# Shaping a minibinder for a zinc-binding protein

The target is a zinc-binding protein, or possibly one domain of it. Its site is a largely nonpolar surface of helices and loops, with some charged side chains and exposed backbone groups.

Target sequence: MSEEKGVEWKAGKNTHENIVYACFGGLSNTGITAAMAAMEVVKELGLQKVAIGCLAGLPTKVDPVYGKTRAAVKVVTVDGCPFECGKKIVEAAGFKIAKSIVLTRDVGMKKKALHEDIITNNTKPLMEYLSKDDIEKAKELIIKAILSP

Starting binder, 92 residues: SKRRVRELRRESLENGGELSDEQMKELRSILEKAIEEDDAQLVGMIAMFADMMPLISFMNGNEKLLTFAAIITSMTDKYAMRKVMEDEAANS

Folding the sequences together gives this model.
Amino acid sequence: MSEEKGVEWKAGKNTHENIVYACFGGLSNTGITAAMAAMEVVKELGLQKVAIGCLAGLPTKVDPVYGKTRAAVKVVTVDGCPFECGKKIVEAAGFKIAKSIVLTRDVGMKKKALHEDIITNNTKPLMEYLSKDDIEKAKELIIKAILSP
Amino acid sequence: SKRRVRELRRESLENGGELSDEQMKELRSILEKAIEEDDAQLVGMIAMFADMMPLISFMNGNEKLLTFAAIITSMTDKYAMRKVMEDEAANS
């Protein structure tokens, strides 16, 4: 979907080199870990090296999202579970994926839904649902994918 | 509601990317209605608005905004997967 007055996306030297798509998939520890790891990658490598993709922008036809993805050297997906929502959405949009990471497979995480706690406003601090070790492992997998030849 | 989402985004940018509790409630309400009405253009606008919220909330230590960003992004990702599944069914 293009805005009637949408902006044409053009690749250039100010374009992010690579893009990471993380799927929240549902309010789960693995989905949130995927997002946190992607943010840590951006903090470490910088926005010129890697951008975080707007996953929903692909099936909703947001032109700038398509432009960023088309211009990227590598597209990496990080999914919280084996359904691979992020991978499927990116592939359905017609983009080649350099690496597909699945946290239950590649980090060994067990998926736990946080949905009820959030809806009932009975949440603990977000980091108490997560493991810093898991986030670090996911971060290193994404960085390895981005920096691979 | 597209005008209101654009206004909320502008107000957020003027406030360092942050949102007030009332702005969060309003944006979530708009998104819920857009999903119910299957308004893909509006869902896409909100998703693009929400794109940087996790990073901003993480950098600023604003855990309420981080939780909100998780909720919004989960809703838009679920909608996105639904649209992909619908397109596959239409082509089968």

All structures and binding effects described here are computed predictions, and none is measured at the bench. Each mutant is made from and compared with the parent sequence, meaning the best binder design so far.

## Helix 4 and an outlying loop

What happens with A to G at position 80, where the binder's helix 4 rests against target A56 and P59? The calculation strongly favors this mutant, and it becomes the parent sequence. G80 only grazes target P59 and I89. Glycine usually costs helix stability, but removing the methyl group may let this helix sit more comfortably on the target.

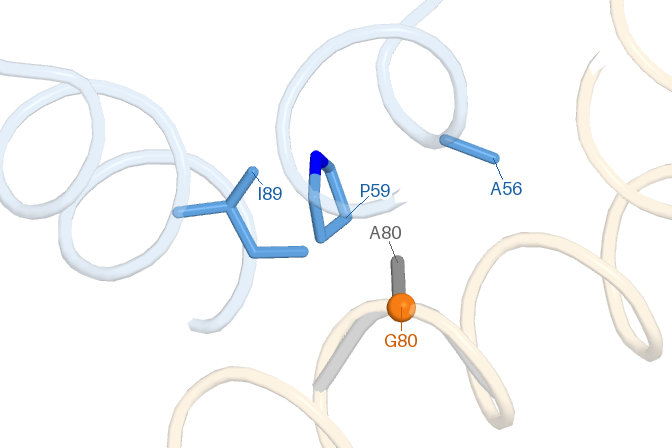
A to G at position 80, with the old side chain gray, the new residue orange, and target A56, P59 and I89 blue. In every panel, a dashed line is a polar contact in that particular model; the text goes by what most predictions agree on, which may be fewer bonds.

Binder S74 lies against target F24 and L27, so how does S to T at position 74 fare? Predicted affinity is much lower. T74 touches target G25 and L27, while binder L66 loses target M36. Threonine keeps the hydroxyl, but its extra methyl group may crowd the target loop and shift the helix.

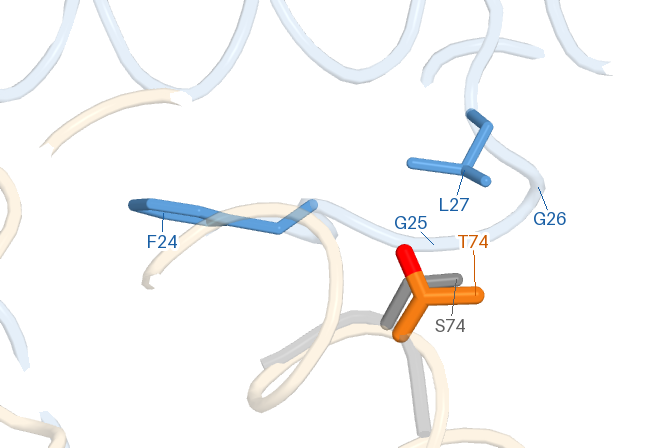
S to T at position 74, beside target F24, G25, G26 and L27.

Does E to D at position 18 matter, in a binder loop with no consistent target contact? It is predicted to impair binding greatly. D18 makes no lasting contact either, and binder L66 again loses target M36. The effect may be indirect, as local contacts do not explain it.

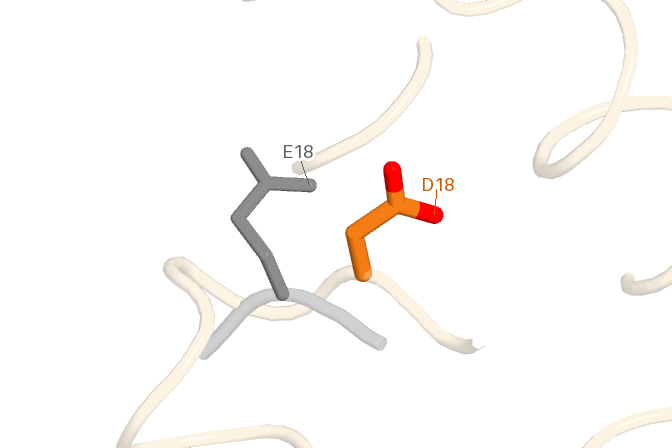
E to D at position 18, with no target residue near enough to draw.

## Along the faces of helices 3 and 4

What about L to F at position 55, where binder helix 3 brushes target M39 and L47? The calculation strongly disfavors it. The mutant cannot be placed reliably on the target. The rigid ring may be hard to accommodate in this particular parent sequence.

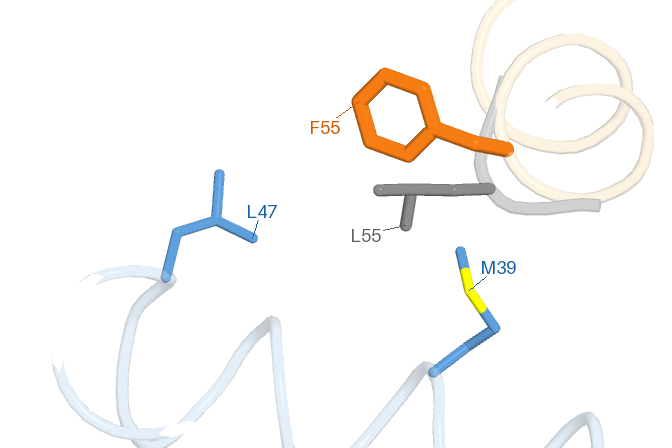
L to F at position 55, near target M39 and L47.

Binder D77 hydrogen-bonds to the backbone of target F24. What follows from D to Q at position 77? Predicted affinity falls sharply. Q77 bonds to the backbone of target A22 and F24 and touches target L55, so added contacts need not mean a better design. The longer side chain may fit poorly here.

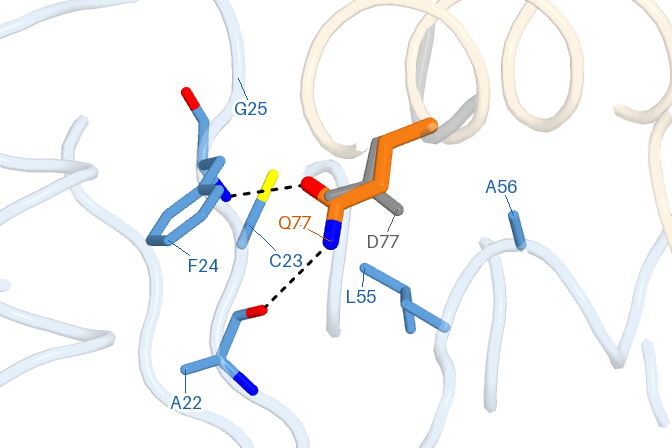
D to Q at position 77, with target A22, F24 and L55.

How does I to Q at position 71 affect a binder residue that leans on target E116? It is predicted to impair binding severely. The modelled complex is too uncertain to show new contacts, but a flexible, polar amide may be a poor substitute for isoleucine's nonpolar surface.

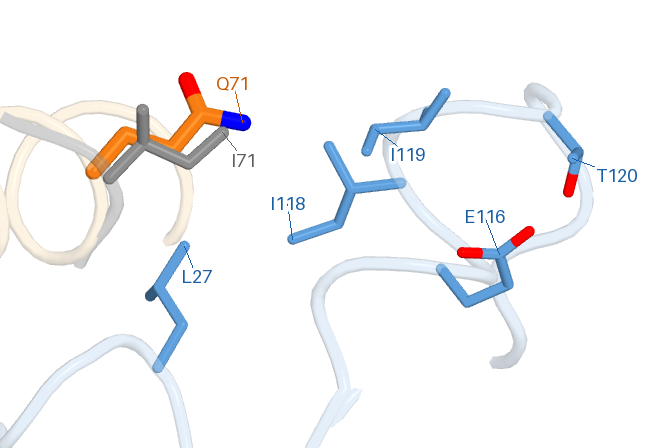
I to Q at position 71, near target L27, E116, I118 and I119.

And L to Q at position 66, where the binder meets target M36 and L126? This mutant is heavily disfavored by the calculation. Q66 keeps target L126 but loses M36, suggesting that leucine better bridges these hydrophobic neighbours.

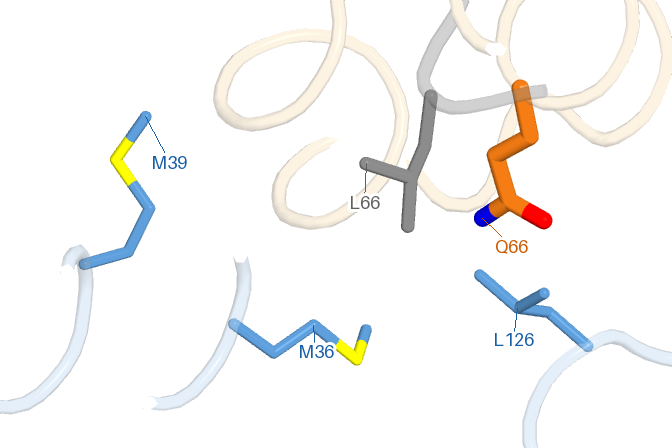
L to Q at position 66, with target M36, M39 and L126.

Back at the serine beside target F24 and L27, what does S to N at position 74 do? Predicted affinity is far lower. N74 contacts target G25 and L27. Binder T67 gains target I118, but binder F58 loses target E40 and binder L66 loses target M36. As with threonine, extra bulk seems to displace the binder.

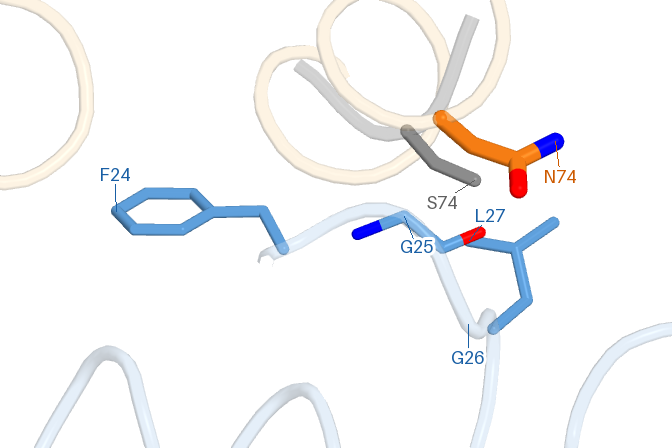
S to N at position 74, along the target loop from F24 to L27.

What if the aspartate bonded to the backbone of target F24 lengthens but keeps its charge, with D to E at position 77? The calculation strongly disfavors the mutation. E77 touches target C23, F24 and L55 and bonds to the backbone of target F24 and G25. Charge alone appears insufficient, which points toward side-chain length.

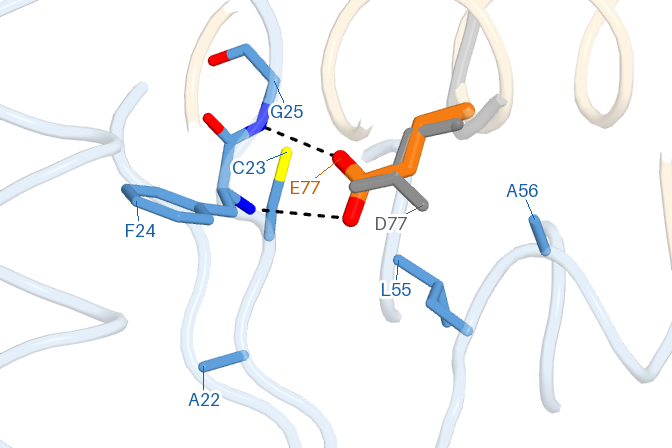
D to E at position 77, with target C23, F24, G25 and L55.

Binder G44 in helix 3 skims target T60 and V62. What comes of G to A at position 44? Predicted affinity drops steeply, and no dependable arrangement of the complex emerges. Light contact need not mean spare room, and even a methyl group may crowd this spot.

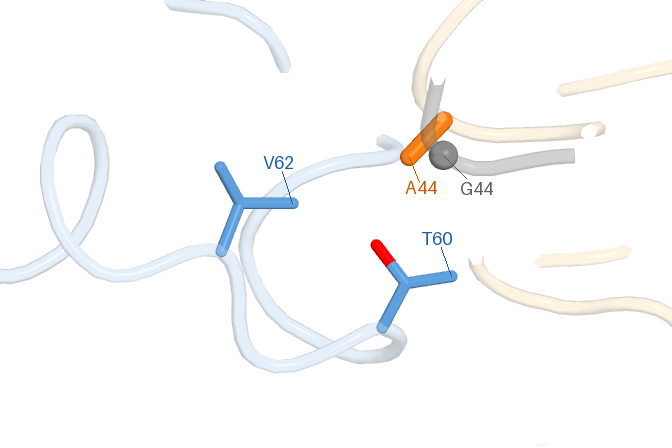
G to A at position 44, facing target T60 and V62.

How does a charge reversal play out with E to R at position 63, where binder helix 4 contacts target P125? It is predicted to impair binding greatly, and the binder's placement becomes uncertain. A negative side chain may suit this stretch of the target better than a long, positive one.

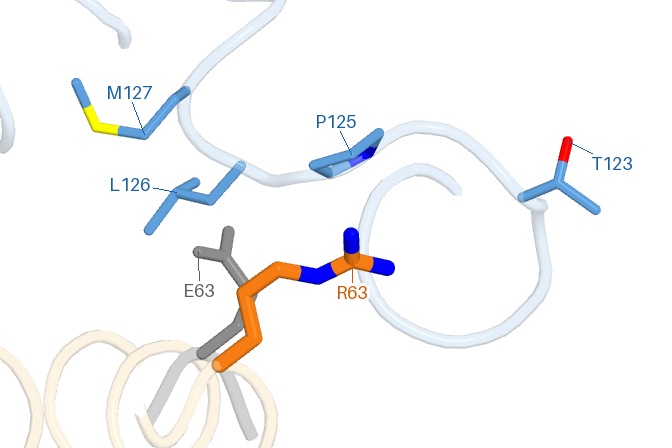
E to R at position 63, overlaid on the parent sequence's pose near target P125, L126 and M127.

What about D to M at position 77, which puts a nonpolar chain in place of the group bonded to target F24's backbone? Predicted affinity is much lower, with no trustworthy picture of the complex. Methionine lacks aspartate's hydrogen-bonding oxygens and, like glutamine and glutamate, is longer. Together these mutants suggest a preference for a short, polar residue.

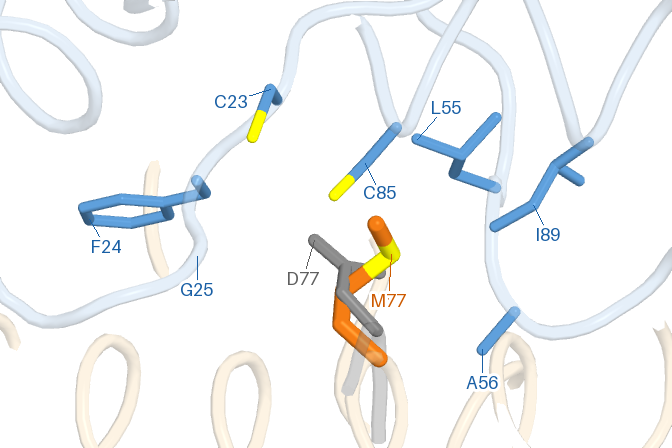
D to M at position 77, among target F24, L55, C85 and I89.

## Helix 3 and the start of helix 4

Binder A47 makes faint contact with target C54 and A56, so what does A to L at position 47 bring? The calculation disfavors it by a wide margin. No reliable binding geometry is found, perhaps because leucine needs more room than this gap offers.

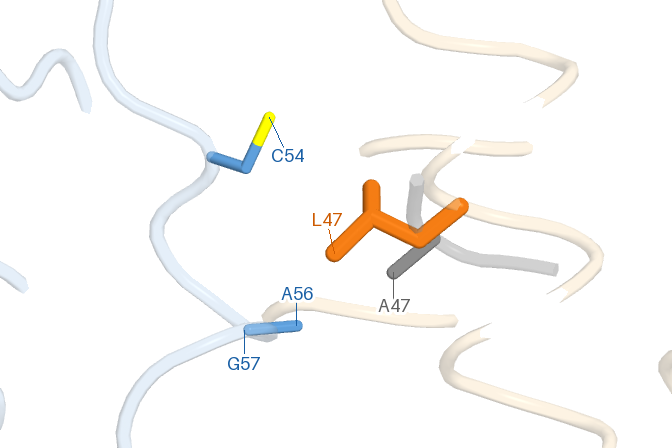
A to L at position 47, opposite target C54, A56 and G57.

What happens with P to A at position 54, where a proline within binder helix 3 rests on target M39? The mutation is predicted to improve binding, and it joins G80 in the parent sequence. A54 lies against target F24, and binder M59 gains target K43. Alanine restores the backbone hydrogen-bond donor that proline lacks, which may let the helix settle into a better fit.

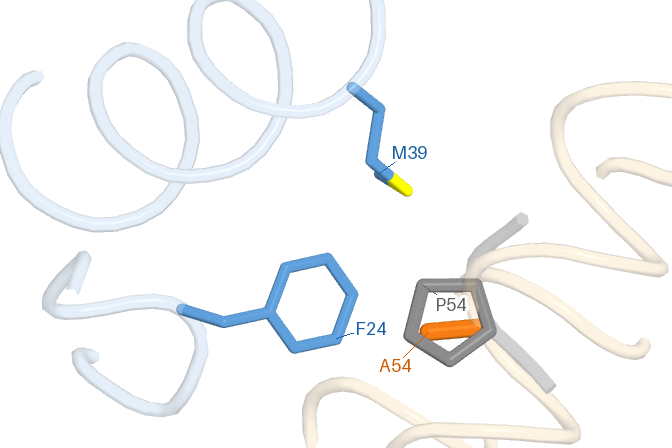
P to A at position 54, with target F24 and M39.

Binder E63 now touches target P125 and hydrogen-bonds to the backbone of target L126. How does E to K at position 63 compare? Predicted affinity is far lower. K63 has no stable target contact, and the salt bridge from binder R28 to target E116 disappears. Binder L55 also loses target M39, and binder T67 loses target I119. Neither lysine's nor arginine's side chain can accept a backbone hydrogen bond, which may explain both results.

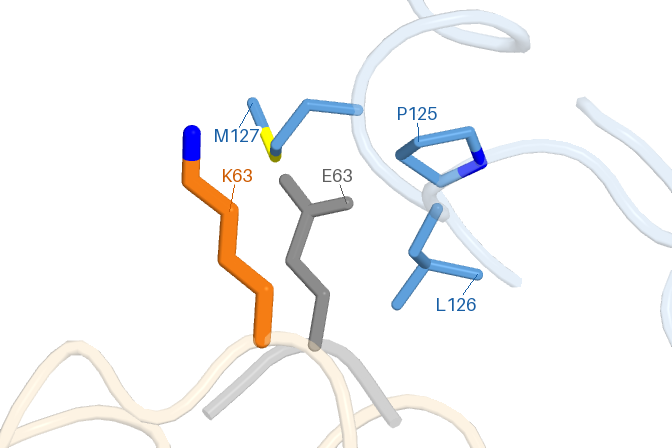
E to K at position 63, beside target P125, L126 and M127.

Does I to T at position 56 make a difference, at a helix 3 residue with no persistent target contact? Predicted binding is essentially unchanged, and the parent sequence keeps isoleucine. T56 does not engage the target either, probably explaining the tolerance.

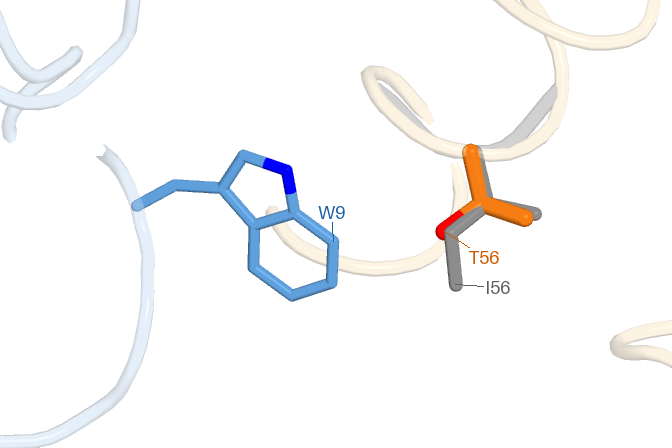
I to T at position 56, with target W9.

With A54 in the binder, what does L to F at position 55 do where leucine presses on target M39? Predicted affinity stays about level, so leucine remains. F55 contacts target M39 and V42, while binder M59 loses target K43, possibly an even trade. The same mutation is strongly disfavored beside binder P54, suggesting that room for the ring depends on the helix's shape.

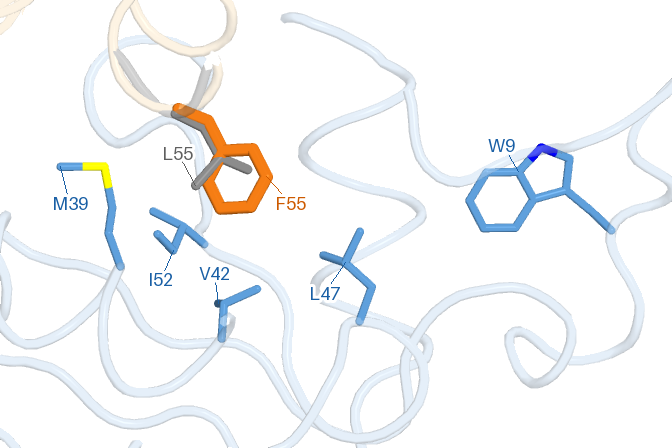
L to F at position 55, near target M39, V42, L47 and I52.

## The interface as a whole

The best design combines A to G at position 80 with P to A at position 54, and its predicted affinity is much higher than that of the starting binder. Its interface is modelled with confidence.

Final sequence: SKRRVRELRRESLENGGELSDEQMKELRSILEKAIEEDDAQLVGMIAMFADMMALISFMNGNEKLLTFAAIITSMTDKYGMRKVMEDEAANS

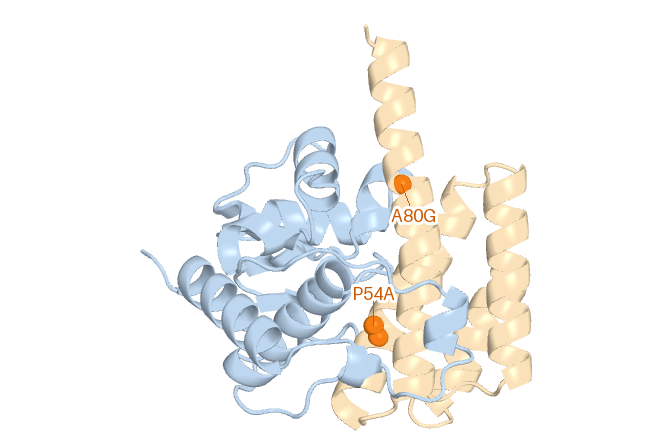
The final complex, with the target pale blue, the binder pale orange, and mutated positions 54 and 80 as orange spheres.

The predictions favor a broad, mostly nonpolar face built from helices 3 and 4. On helix 3, binder M48 meets target C54, V62 and V65, while binder F58 covers target M36, M39, E40 and K43. On helix 4, binder M81 sits among target F83, C85, K88 and I89. These binder positions are not mutated, so their importance is inferred from contacts alone. At positions 66 and 71, the calculation directly prefers leucine and isoleucine, respectively, to glutamine.

For polar contacts, the predictions favor side chains matched to the target's backbone: an acceptor such as binder E63 for target L126, and the small binder S74 for target G25. Aspartate is also preferred at position 77, although it shows no steady contact in the final complex, and glutamate is preferred at position 18 for unclear reasons.

Where the helices approach the target, the predictions favor small binder residues: G44, A47, G80, and alanine over proline at position 54. They argue against added bulk at positions 44, 47, 74 and 77, and against positive charge at position 63. Position 55 accepts phenylalanine beside A54 but not P54, so a mutation is best judged together with its neighbours.